# Designing a minibinder against a CHY-type domain-containing protein

The target is a CHY-type domain-containing protein from the Candida/Lodderomyces clade.

Target sequence: MTNQIIAQEQRVGDNKLIIKGQLIDTHTRCSHYHTELDIIALKFKCCRDSIYYPCFQCHEELAGHKIEKLPVESEIKAIVCGKCWYEMTAKEYMESQLQCPSCHGHFNPKCSLHYNLYFEM

Starting binder, 65 residues: NSEDMRRLLRVLAEYQRYVRGPREPRAGRRLRRMILRAIEEAEDEDIKDVAREALELLEGMMRNQ

Predicted structure:
């Protein structure tokens, strides 16, 4: 309740990313998922290209429309690292062995059990 | 511990192959044995917890076949 930020604008070089959710820090941790390893945010096909959500539930609470997931084979960036803002496709994320390809930050291994919630498989 | 993590990564890769593939009963039973071994051998409780969740999800999928 008291530590929530609904949107964060993040500049990465010449690009801007928007992280929408019930954020509790500036590294994509939300009120639903906030362990040290919860450092990803997700892009969905139903939303604007620059908008990422920390989790499925953040989307359901804030987006106001039915979720549509990106296909797992899409070349569209679907995941962003909350530590360094490196964007990756679903395939790159799934092949990352639980580490950001850019900053080597560790991703939460439990997320790999739920790819079907993030991506259209 | 890095050995626990390497075993977990192998389990997760096999889990994904099972989920995305034909989900044959022999493959499910083989994956279940891998997961049970990972739970038994891991020293790190966080890694055990991930493997236990994988087991729970796998067993649910196998019941629905």
């Amino acid at each position: 309740m008291t530590n929530q930020i609904i949107a964060q604008e993040q500049r990465v070089g010449d690009n801007k990313l928007i992280i929408k959710g019930q954020l509790i820090d500036t590294h994509t941790r939300c009120s639903h998922y906030h362990t040290e390893l919860d450092i990803i945010a997700l892009k969905f096909k139903c939303c604007r290209d620059s908008i990422y959500y920390p989790c499925f539930q953040c989307h359901e609470e804030l987006a106001g429309h039915k979720i549509e997931k990106l296909p797992v084979e899409s070349e569209i960036k679907a995941i962003v690292c909350g530590k360094c803002w490196y964007e990756m496709t679903a395939k790159e994320y799934m092949e990352s062995q639980l580490q950001c390809p850019s900053c080597h930050g560790h991703f939460n291994p439990k997320c790999s059990l739920h790819y079907n919630l993030y991506f259209e498989m | 511990n890095s050995e626990d993590m390497r075993r977990l990564l192998r389990v997760l890769a096999e889990y994904q192959r099972y989920v995305r593939g034909p989900r044959e009963p022999r493959a499910g039973r083989r994956l279940r044995r891998m997961i049970l071994r990972a739970i038994e051998e891991a020293e790190d409780e966080d890694i055990k917890d991930v493997a236990r969740e994988a087991l729970e999800l796998l067993e649910g999928m196998m019941r629905n076949q």

All structures and binding outcomes here are computed predictions, and none has been measured.

## Round 1: D46Y

Once D46Y is introduced, the predicted interaction between binder and target strengthens. The original aspartate, on binder helix 3, makes no lasting contact with the target. Tyrosine in its place hydrogen-bonds to target N108 and lies against target P109 and K110.

Tyrosine combines a flat ring with a polar tip. The ring can cover a proline and the hydrocarbon stem of a lysine while the hydroxyl remains available for hydrogen bonding, which plausibly explains the gain. The D46Y design becomes the incumbent, the best design so far and the basis for the next substitution.

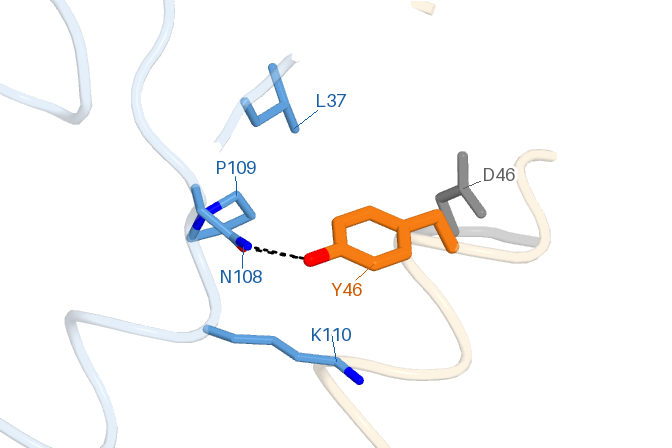
D46Y beside target L37, N108, P109 and K110, with the old side chain in gray, the new one in orange and target residues in blue. Throughout, dashed lines are the polar contacts of just the one model drawn; some don't hold up in repeat predictions, and the text doesn't count them.

## Round 2: Q16H

The Q16H variant is predicted to engage the target less strongly than the incumbent does. Q16, on binder helix 1, hydrogen-bonds to the backbone of target S112 and rests against target Y115. Histidine keeps both interactions, so the contacts alone do not explain the loss. Its rigid ring may fit the site less comfortably than an amide does. Glutamine stays.

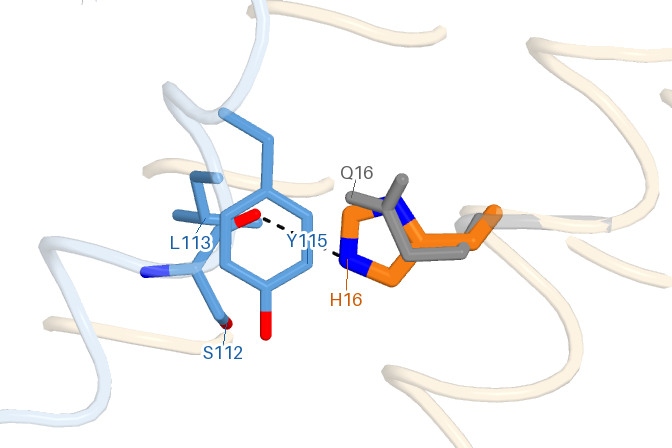
Q16H with target S112, L113 and Y115.

## Round 3: L57A

The L57A variant is expected to show weaker binding than the incumbent. L57, on binder helix 3, touches target L113, as do binder L12, Y15, E53 and A54. Alanine is too short to maintain that contact.

Alanine suits a helix well, so the likely cost is the lost nonpolar surface. Leucine against leucine shields both side chains from water, and shortening one probably leaves target L113 less well covered. L57 is retained.

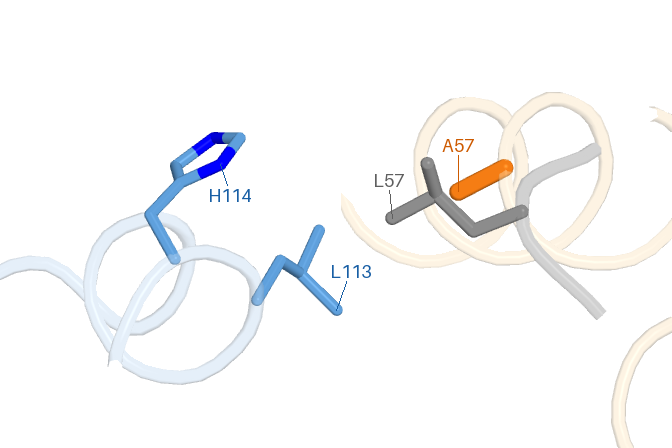
L57A with target L113 and H114.

## Round 4: Q16N

Carrying Q16N, the binder improves on the incumbent in predicted binding. Asparagine has the same amide as glutamine on a chain one carbon shorter. It preserves the hydrogen bond to the target S112 backbone and the contact with target Y115, and nearby binder L12 now also touches S112.

Glutamine, histidine and asparagine thus make the same contacts at position 16 with different outcomes. A reasonable inference is that the compact amide lets helix 1 settle more snugly than either the longer amide or the ring allows. The incumbent now carries D46Y+Q16N.

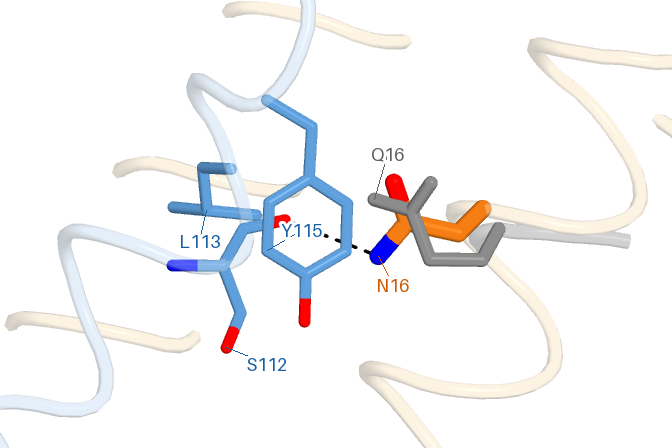
Q16N with target S112, L113 and Y115.

## Round 5: E24S+E43R

With E24S+E43R, the modelled interaction persists essentially unaltered. Both positions lie in binder loops, and neither has a stable contact with the target before or after substitution. The pair removes two negative charges and adds a positive one, apparently too far from the target to matter. Neither substitution is carried forward.

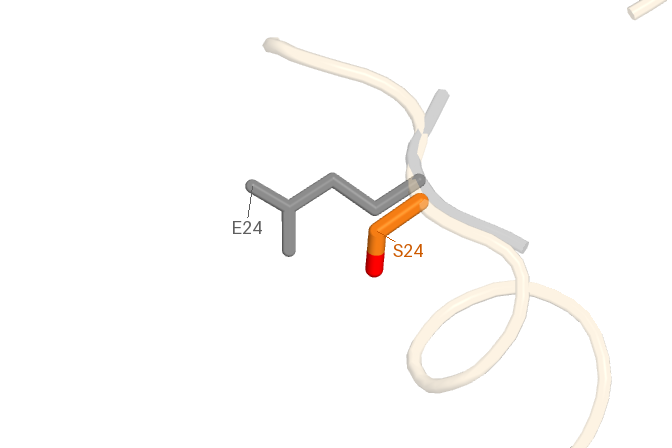
E24S, with no target residue near enough to be drawn.

## Round 6: A54R

The A54R variant is predicted to engage the target far less strongly than the incumbent does. A54, on binder helix 3, sets its methyl group against target L113. With arginine there, the binder cannot be placed reliably on the target, so there are no new contacts to interpret.

The likely difficulty is space. An alanine that touches its partner marks a close approach between the two chains, and a long, charged side chain would have to crowd into that nonpolar gap. Alanine stays.

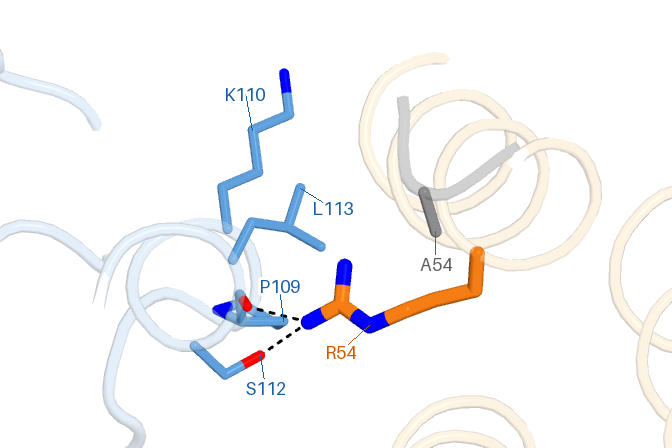
A54R with target P109, K110, S112 and L113.

## Round 7: E43R

The E43R variant is expected to bind on par with the incumbent. Neither glutamate nor arginine at this binder loop position holds on to the target. Tested alone, the charge reversal has no clear effect, which suggests that round 5 was not hiding two opposing effects. The incumbent is unchanged.

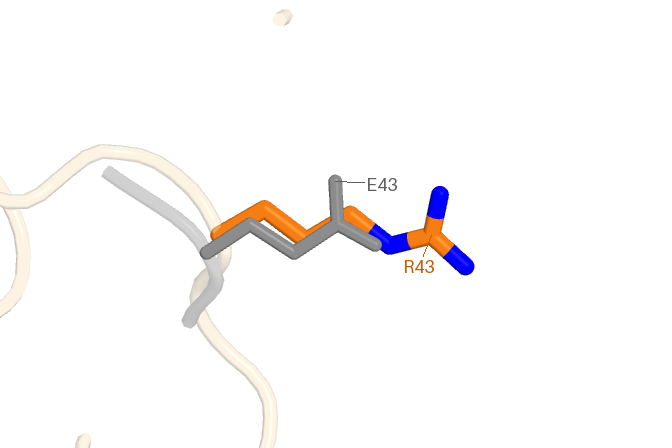
E43R, with no target residue within drawing distance.

## Round 8: Y46G

Carrying Y46G, the binder is impaired in predicted binding relative to the incumbent. In the incumbent, binder Y46 reaches target L37 as well as P109 and K110, and hydrogen-bonds to N108. Glycine has no side chain, and all of these contacts disappear.

Glycine can also loosen a helix. However, aspartate likewise fails to reach the target and fares worse than tyrosine, so the missing contacts are the simplest explanation. Y46 is kept.

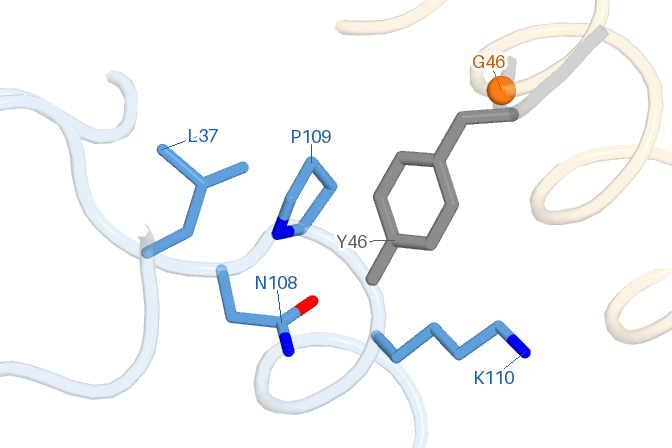
Y46G with target L37, N108, P109 and K110.

## Round 9: V50F

Once V50F is introduced, the predicted interaction weakens sharply. V50, on binder helix 3, sits against target P109 and K110. Phenylalanine keeps these neighbors and extends to target L113, but the surrounding interface rearranges. Binder L12 loses target P109 and L113 and picks up L98, while binder Y46 loses K110. Binder R20 gains a salt bridge with target E73 and a contact with M94.

The ring appears to act as a wedge, displacing helix 1 from its seat around target L113. New contacts can be a symptom of a shifted binder, and here they do not make up for the disruption. Valine remains.

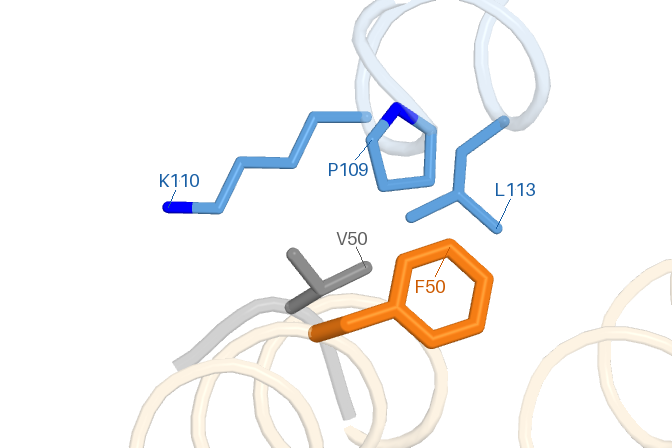
V50F with target P109, K110 and L113.

## Round 10: P22M+Y46D

The P22M+Y46D variant is modelled as engaging the target less strongly than the incumbent does. Position 22, in a binder loop, stays clear of the target as either proline or methionine. Restoring aspartate at binder position 46 gives up the hydrogen bond to target N108 and the contacts with L37, P109 and K110.

Rounds 1 and 8 make the lost tyrosine the probable cause, although P22M is not tested alone and could affect the loop's shape. Both substitutions are dropped.

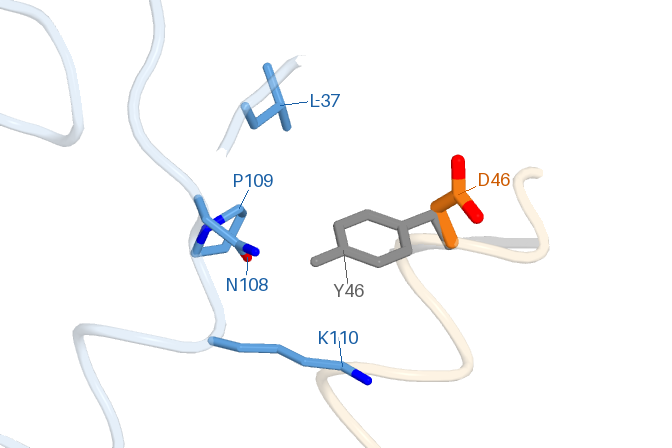
Y46D with target L37, N108, P109 and K110.

## Round 11: R26K

The R26K variant is expected to bind about as well as the incumbent. Position 26 lies on binder helix 2, and neither side chain makes a persistent contact with the target. The exchange preserves a long, positively charged residue away from the interface, so little change is unsurprising. Arginine stays.

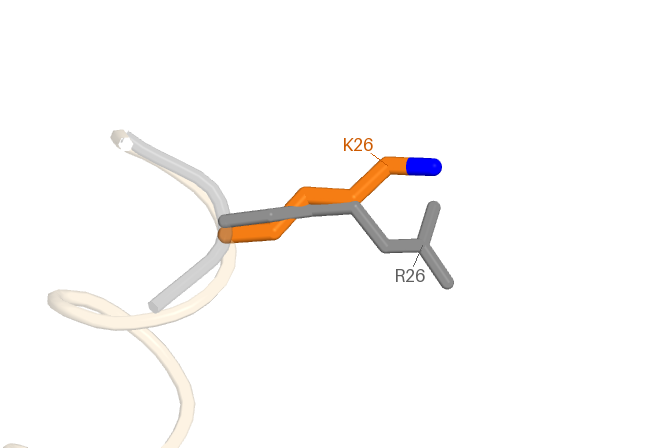
R26K, with no target residue close enough to appear.

## Round 12: A51Y+G60D

Carrying A51Y+G60D, the binder surpasses the incumbent in predicted binding. Both positions are on binder helix 3, and neither makes steady contact with the target before or after. The differences appear on helix 1, where binder L8 gains target L98 and binder L12 loses target P109.

These contacts do not clearly explain the improvement. Tyrosine might adjust how the binder's helices fit together, or replacing glycine might steady helix 3, but neither substitution is isolated and neither can take the credit. Both join D46Y and Q16N in the new incumbent.

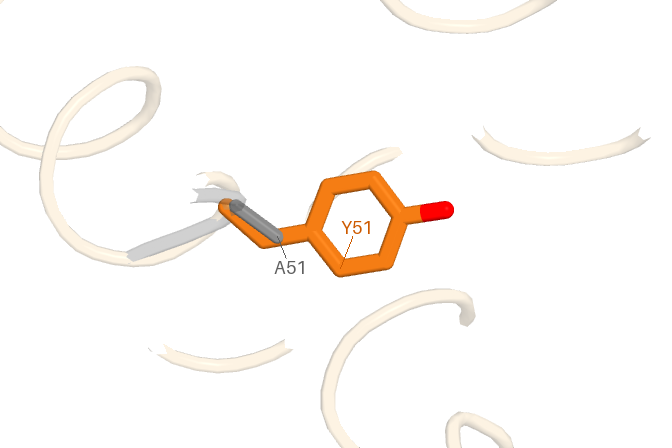
A51Y, with no target residue near enough to be shown.

## Round 13: Y46I+A54I

With Y46I+A54I, the predicted interaction weakens severely. No dependable model of the complex emerges, so the new side chains' contacts are unknown. At binder position 46, isoleucine lacks both the ring and the hydroxyl that tyrosine presents to target L37 and N108 through K110. At binder position 54, it puts a branched side chain where only a methyl group faced target L113.

Crowding at 54 would agree with round 6 and suggest that even nonpolar bulk is unwelcome, but the two effects cannot be separated. The incumbent stands.

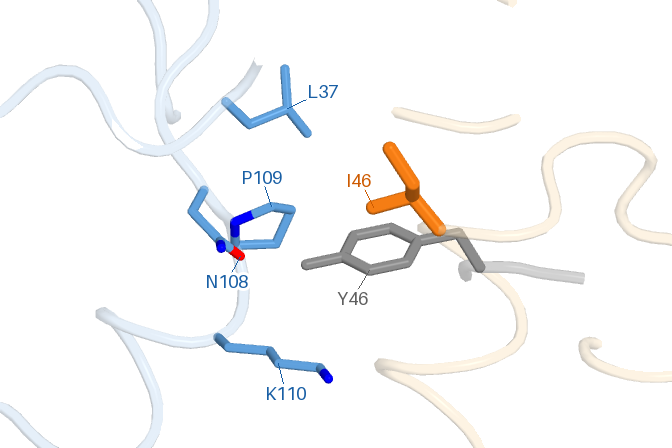
Y46I with target L37, N108, P109 and K110.

## Round 14: E53G

The E53G variant is predicted to engage the target less strongly than the incumbent does. E53, on binder helix 3, forms a salt bridge with target K110, hydrogen-bonds to target H114 and leans against L113. Glycine only grazes L113.

Glutamate suits this spot because its carbon stem can lie beside the leucine while its carboxylate meets the polar neighbors. Losing those interactions probably explains the decline, perhaps together with a more flexible helix. E53 is retained.

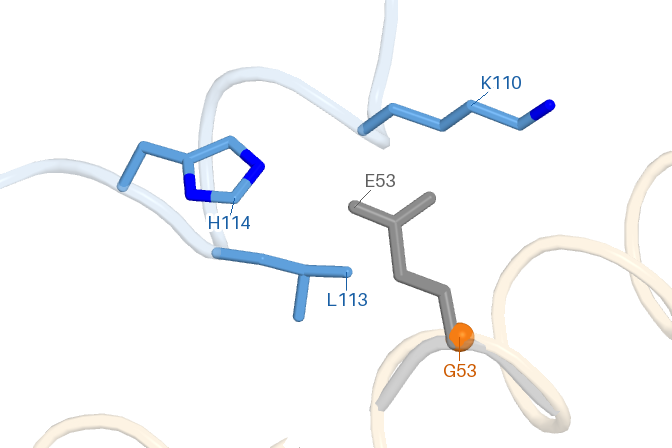
E53G with target K110, L113 and H114.

## Round 15: L12F+R20M

The L12F+R20M variant is expected to show much weaker binding than the incumbent. On binder helix 1, L12 nestles against target S112 and L113, while R20 touches target M121. After the substitutions, the binder's position on the target is too uncertain for contacts to be assigned.

Phenylalanine may overfill the space beside L113, as it seems to at position 50. Methionine also removes the charge at position 20, however, and neither change is tested separately. Both are discarded.

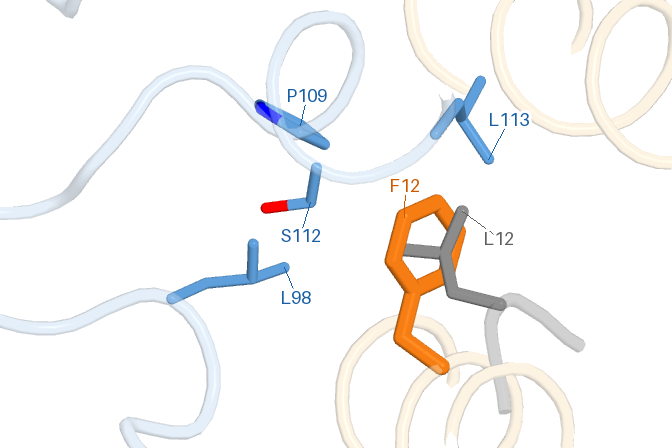
L12F with target L98, P109, S112 and L113.

## Round 16: E53A+A54G

Carrying E53A+A54G, the binder falls below the incumbent in predicted binding. Alanine at binder position 53 cannot form the salt bridge with target K110 or the hydrogen bond to H114. Both shortened residues now only brush target L113, and binder L8 loses its contact with target L98.

The result agrees with round 14 on the value of glutamate, though the share due to A54G is unknown. Neither substitution is kept.

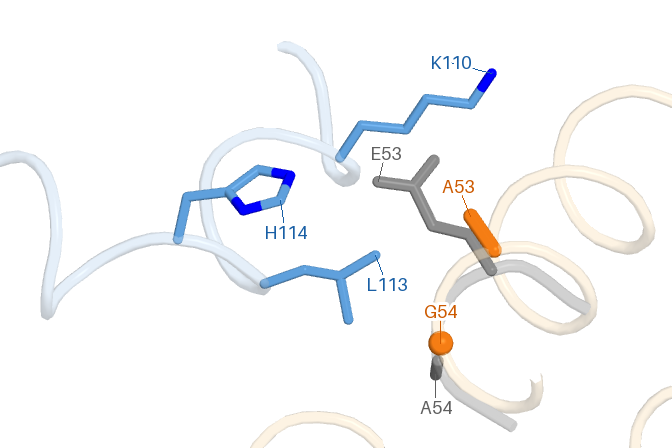
E53A+A54G with target K110, L113 and H114.

## The final design

The best design overall is the incumbent from round 12, carrying Q16N+D46Y+A51Y+G60D. It is predicted to bind far better than the starting design, and its interface is modelled with confidence.

Final sequence: NSEDMRRLLRVLAEYNRYVRGPREPRAGRRLRRMILRAIEEAEDEYIKDVYREALELLEDMMRNQ

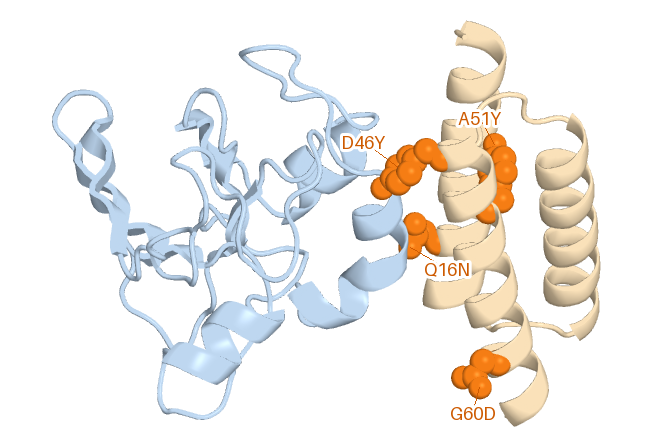
The whole final complex, with the target in pale blue, the binder in pale orange and side chains that differ from the start as orange spheres.

## What this target wants from a binder

The predictions favor two helices closing around the target segment from N108 to Y115. Target L113 is the hub, surrounded by binder L12, Y15, E53, A54 and L57. Binder L8 and L9 extend the nonpolar contact to target L98, and R20 reaches target M121, although their individual contributions are untested.

Side-chain size appears to matter throughout. The models prefer leucine's reach at binder position 57, a compact valine at 50 and a small alanine at 54. At 46 they favor tyrosine, which covers target L37, P109 and K110 and hydrogen-bonds to N108. At 16 they favor a short amide facing the target S112 backbone, and at 53 a glutamate serving target K110 and H114. Binder D49 also forms a salt bridge with K110 in the final model. Y51 and D60 are favored as a pair, for reasons that remain unclear.

The predictions argue against added bulk at binder positions 50 and 54, and possibly 12, against histidine at 16, and against stripping back the side chains at 46, 53 or 57. The substitutions tried at 24, 26 and 43, away from the target, offer no clear predicted gain.